Editing a minibinder against a Dabb family protein

The target is a Dabb family protein from the Terrabacteria group, possibly a single domain of it: MIRHCAFFRFQPDITEEQIDQLLGGFVALQDQIGGILDITVGRNVSPGGLGRGFDHGIVMDLVNAAAVEAYLEHPLHLAHAETVVSKLEGGLAGALVFDFERTQVDRHD

The starting binder has 64 residues: SQEEKDRIMREFIREGVIRLIMLVYNLKHDLGMDPESPEYKAIVEKALAEYLAEKAALRAKLAQ

Predicted complex (target, then binder):
Amino acid sequence: MIRHCAFFRFQPDITEEQIDQLLGGFVALQDQIGGILDITVGRNVSPGGLGRGFDHGIVMDLVNAAAVEAYLEHPLHLAHAETVVSKLEGGLAGALVFDFERTQVDRHD
Amino acid sequence: SQEEKDRIMREFIREGVIRLIMLVYNLKHDLGMDPESPEYKAIVEKALAEYLAEKAALRAKLAQ
């Protein structure tokens, strides 16, 4: 199981309503692209101040690495990703993507 | 090693997906193409098919 994280720094004139619609576009992909197990979207509410302007994002769980590959290459994802990139501060520089294999760490004492 | 083969594949996919996203960006914004037009769709479909063929070829080469 792979957790795909994407965080965004949007241009200053993009409203919260517009951002909600853009994030909702990723949620809609779950019904159209196979292998997406779950998706959550939201705003950075960390009090630590280390967001670096990345104030919104998605977290998506995909069944395996092959599913991540198929998702990234899917025409619906390519189109939506481009729409998002067109609204980012600095284009691709306004996107931070981090994929990791979910390791269940059980601490049994 | 399998770890090096996996890294090569990850880098190929990352670079390829970025190129496809930037192609869509350029068609829409630099060339002003309508994403619903047959011309736009044909260019994107061709680029995607070429990427997938290159990916399959690389994967086959690494499996030797």

The site is mostly helical, with acidic target residues E69, E73 and E82 set among nonpolar ones such as L72, L78, A81 and L92. Strand residues H4, V97 and D99 lie alongside. The binder's first helix runs across this surface, while its second meets the region from E69 to P75. Every structure here is computed, and the binding outcomes are predictions drawn from those models, not measurements.

Each variant makes one edit to the baseline, meaning the best design so far. Edits are always to the binder.

1. I13K changes a helix 1 isoleucine that rests against target E69. We'd expect this variant to bind more weakly than the baseline. The lysine keeps that contact and adds a salt bridge to E69. The binder's K55 and R59 already pair with that glutamate, so a third positive charge may add too little to make up for losing the isoleucine.

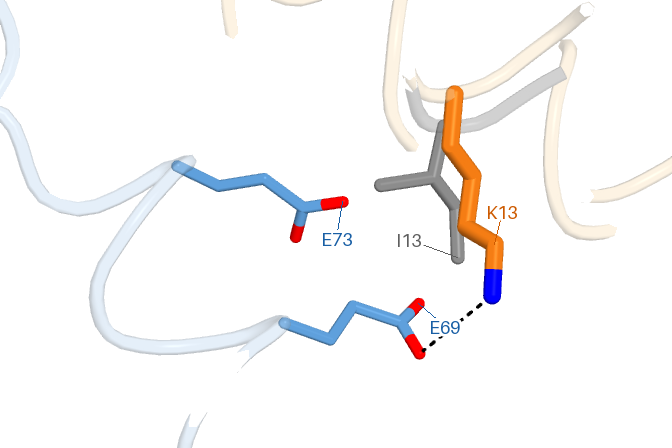
I13K near target E69 and E73, with the old side chain in gray, the new one in orange and target residues in blue. These views use one predicted model apiece and draw its polar contacts as dashes; the text follows the consensus of the predictions, so the two can differ.

2. K55A changes a helix 2 lysine that lies against target E69 and E73 and forms salt bridges with both. The predicted interface is far worse than the baseline's. The model cannot place the binder with confidence, so there are no new contacts to interpret. Alanine has neither charge nor reach, which suggests the lysine anchors this end of the interface.

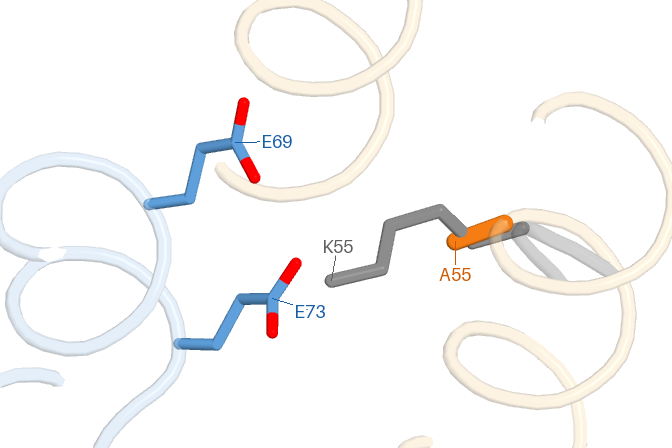
K55A with target E69 and E73.

3. K55N puts asparagine in place of the same doubly paired lysine. Predicted affinity turns out much lower. N55 only grazes target E73, and both salt bridges are gone. Polarity alone seems insufficient where a long, positive side chain can serve two glutamates.

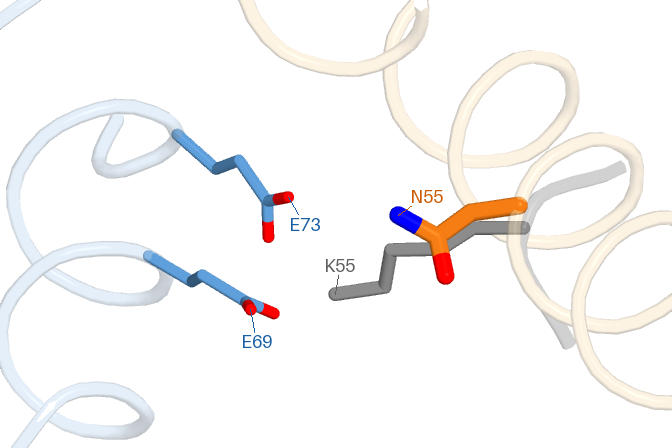
K55N with target E69 and E73.

4. M22W replaces the helix 1 methionine that touches target L92. The complex is predicted to form about as readily as before. The tryptophan finds no lasting contact, and binder Y25 loses target S86, but binder I18 now reaches L92. That neighbor may compensate for the missing methionine.

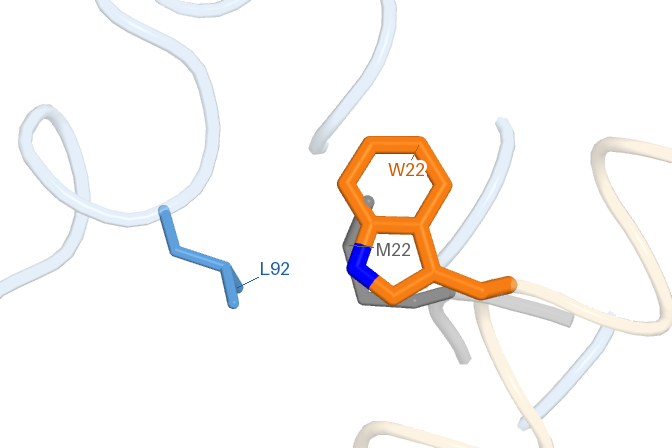
M22W with target L92.

5. R14Y changes a helix 1 arginine that has no consistent contact with the target. The model says this edit strengthens the interface. Y14 lies against target L72, V97 and D99 and hydrogen bonds to H4 and D99. Binder V17 gains target E73 and binder I21 gains L78, while binder L48 loses P75. A ring with a hydroxyl plausibly suits this mixed nonpolar and polar patch, though removing the arginine could also help. R14Y joins the baseline.

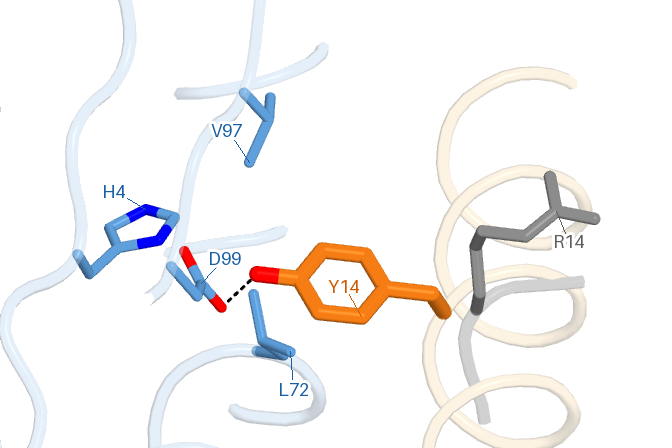
R14Y with target H4, L72, V97 and D99.

6. I21F changes a helix 1 isoleucine seated against target L78, A81 and E82. Here we'd expect much weaker binding than the baseline's. The phenylalanine keeps A81 and E82 and reaches V85, but loses L78. The binder's Y14 also loses its bond to target H4, and its V17 loses E73. The ring is probably too bulky and shifts the helix.

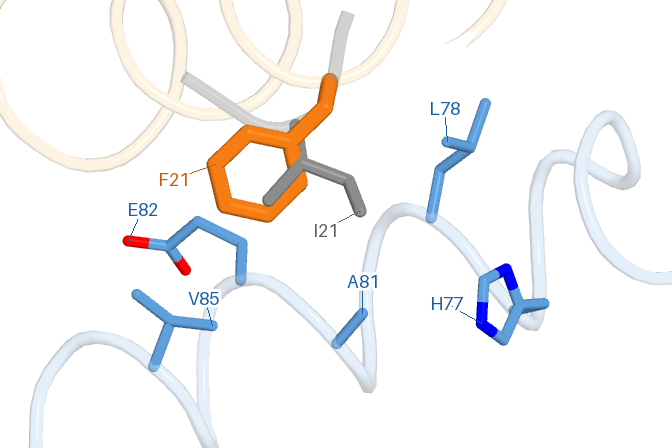
I21F with target L78, A81, E82 and V85.

7. R59H replaces the helix 2 arginine that forms a salt bridge with target E69. The modelled interface is worse than the baseline's. H59 has no dependable contact, and three binder residues each lose a contact with the target: Y14 with H4, V17 with E73, and K55 its packing against E69. Histidine is likely too short and too weakly charged to hold the glutamate.

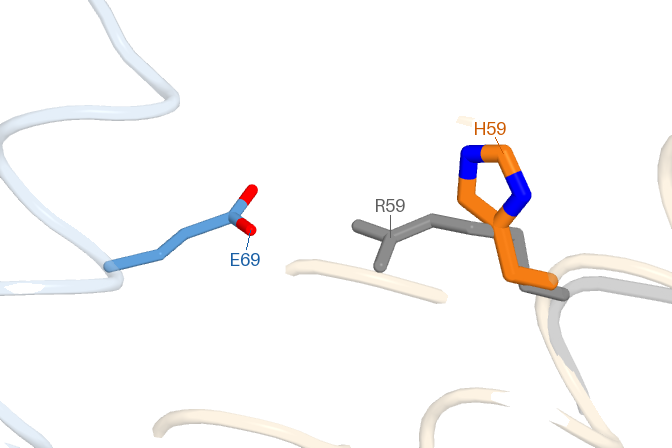
R59H with target E69.

8. R59K keeps a positive charge at the position that pairs with target E69. Predicted affinity comes out lower. The lysine fails to hold the salt bridge, and the same three neighboring contacts disappear. Taken with the histidine result, this suggests that arginine's reach and broad guanidinium group matter beyond charge alone.

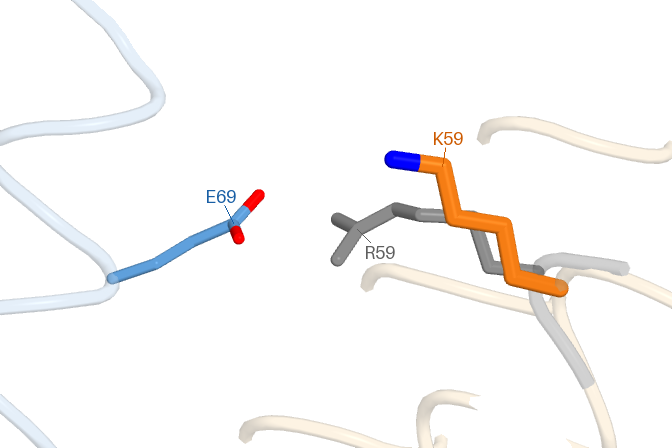
R59K with target E69.

9. I13F puts an aromatic ring in place of the isoleucine beside target E69. The complex is predicted to form far less readily. F13 touches target E69, L72 and E73, but binder Y14 loses H4 and V97, and binder V17 loses E73. The ring seems to gain its contacts at its neighbors' expense. Since lysine also fares worse, a compact nonpolar residue may fit best.

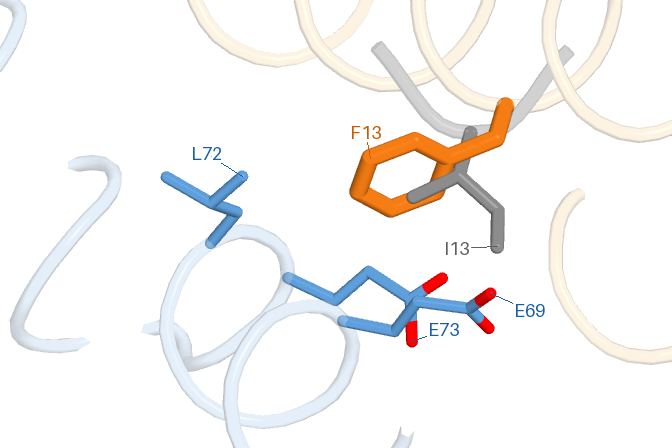
I13F with target E69, L72 and E73.

10. L52R changes a helix 2 leucine that only brushes target E73. The model says the interface holds up about as well as before. The arginine is just as marginal and forms no salt bridge, which probably explains the lack of gain. Binder Y14 loses its bond to target H4 at no evident cost.

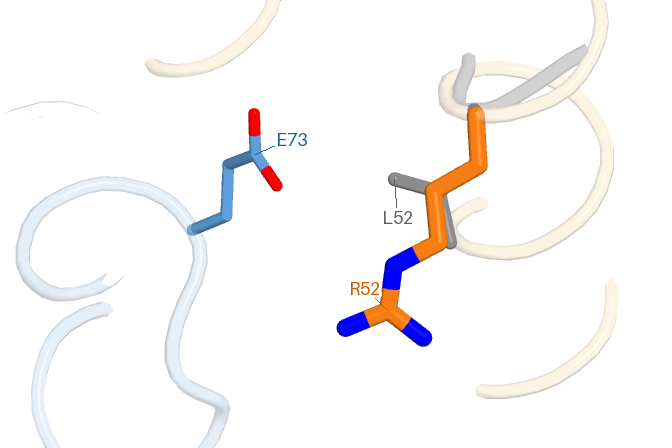
L52R with target E73.

11. L52E gives that same leucine position, at the fringe of target E73, a negative charge. We'd expect binding to be weaker than the baseline's. The new glutamate sits close to E73, so repulsion is the likely cause. The position accepts a neutral or positive residue more easily than an acidic one.

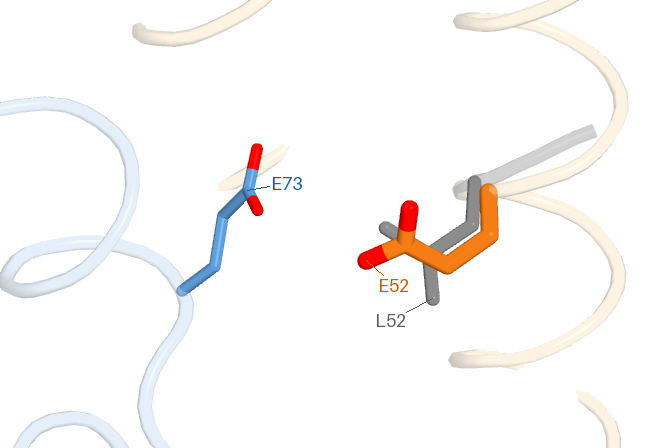
L52E with target E73.

12. Y40F removes the hydroxyl from a helix 2 tyrosine that makes no regular contact with the target. The predicted interface is better than the baseline's. F40 makes no such contact either, so the contacts don't explain the gain. An effect on the binder's own packing is possible, but that is a guess. Y40F is carried forward alongside R14Y.

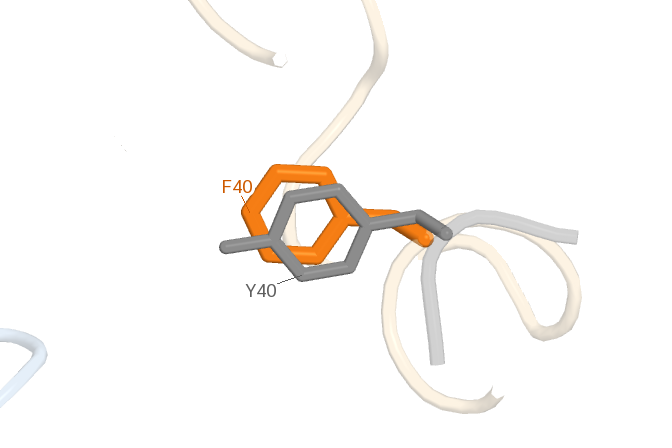
Y40F, with no target residue close enough to be drawn.

13. I21F is now tried on the baseline containing F40, where the isoleucine still meets target L78, A81 and E82. Predicted affinity is far lower. This time the ring touches H77, L78 and A81 and gives up E82, while binder V17 again loses target E73. Two different placements with the same outcome support the idea that there is too little room.

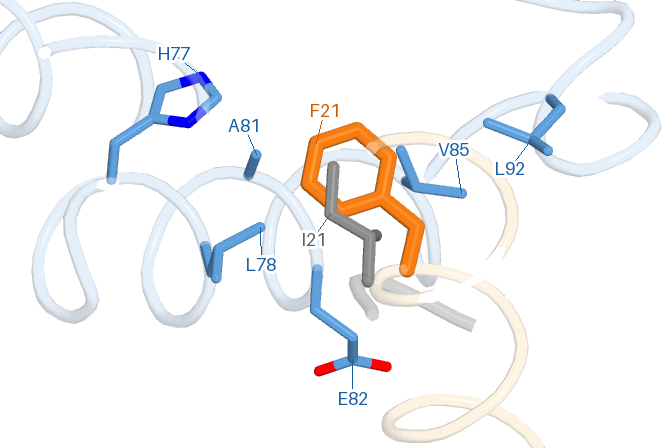
I21F with target H77, L78, A81 and E82.

14. I21V shortens the isoleucine facing target L78, A81 and E82 by one carbon. In the model, the complex forms about as readily as the baseline's. Valine keeps all three contacts, so a small, branched nonpolar side chain appears sufficient. With no gain, the baseline retains isoleucine.

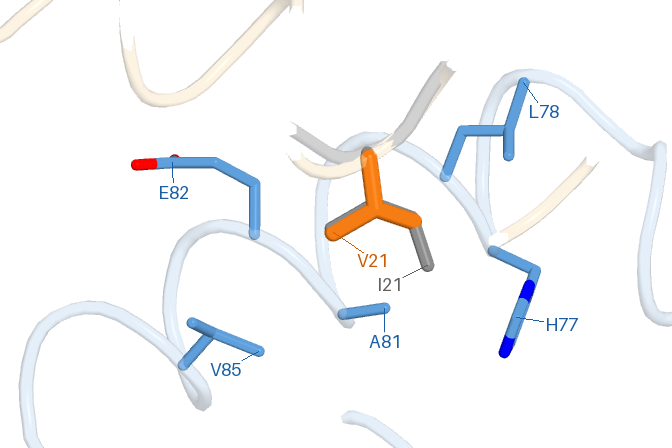
I21V with target L78, A81 and E82.

15. Y51R replaces a helix 2 tyrosine that leans on target E73 and hydrogen bonds to it. The model says this weakens the interface. Despite its complementary charge, the arginine never settles against the target, and binder V17 and I21 lose E73 and L78 respectively. The rigid ring probably supplies a fit that a flexible chain cannot.

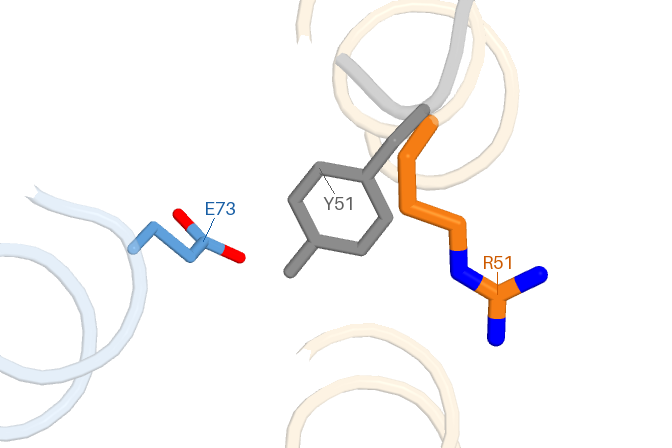
Y51R with target E73.

16. Y14Q changes the tyrosine that, in the current baseline, touches target L72 and hydrogen bonds to D99. We'd expect binding on par with the baseline. Yet glutamine holds no consistent contact, and binder V17 loses target E73. The contacts don't account for this tolerance, which hints that the earlier gain owed something to removing arginine. Y14 stays.

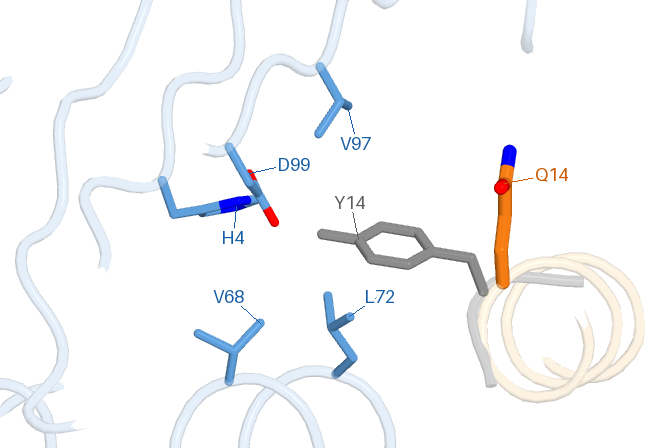
Y14Q with target H4, L72, V97 and D99.

17. V24I adds one carbon to a helix 1 valine that contacts target E82. The modelled interface is better than the baseline's. I24 keeps E82 and also reaches L78, joining binder L20 and I21 around that leucine. The extra carbon likely fills a small nonpolar gap, and the edit is kept.

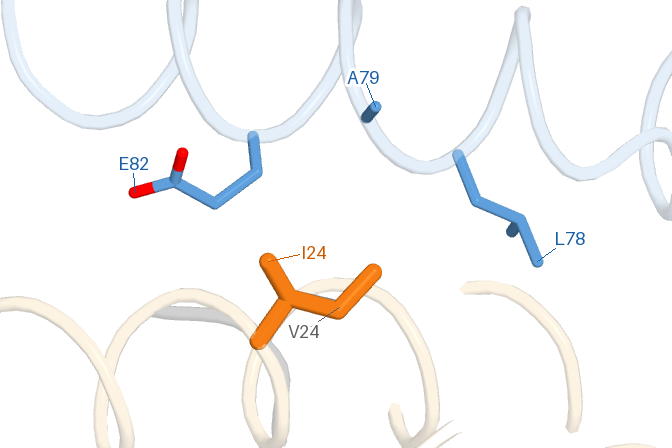
V24I with target L78, A79 and E82.

The best design overall carries R14Y, V24I and Y40F. It is predicted to bind far better than the start, and its interface is modelled with confidence: SQEEKDRIMREFIYEGVIRLIMLIYNLKHDLGMDPESPEFKAIVEKALAEYLAEKAALRAKLAQ

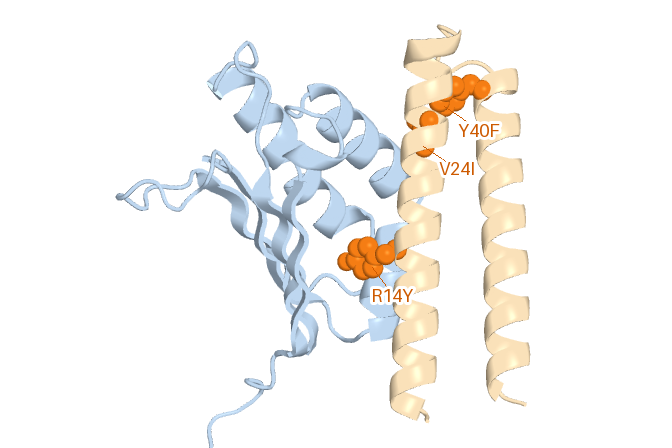
The final complex, with the target in pale blue, the binder in pale orange and the side chains that differ from the start as orange spheres.

So what does this target want? At its E69 and E73, the predictions favor lysine at binder position 55, arginine at 59 and tyrosine at 51. Shortening K55 is especially costly in the models, and even lysine does not stand in for R59. They disfavor an acid at binder 52, and extra positive charge brings no gain at 13, 51 or 52.

Along helix 1, the predictions favor moderately sized aliphatic side chains: isoleucine at 13, isoleucine or valine at 21, and isoleucine at 24 to reach target L78. Phenylalanine is best avoided at 13 and 21, even where it touches more target residues. Position 14 favors tyrosine over arginine, though glutamine does about as well as tyrosine, and 22 tolerates tryptophan. Away from the interface, phenylalanine is favored over tyrosine at 40.

The binder's V17 and L20 cover target L72 and L78, and its Y25, K28 and H29 gather around target E82. These positions are never edited here, so the models show their contacts without telling us how much each contributes.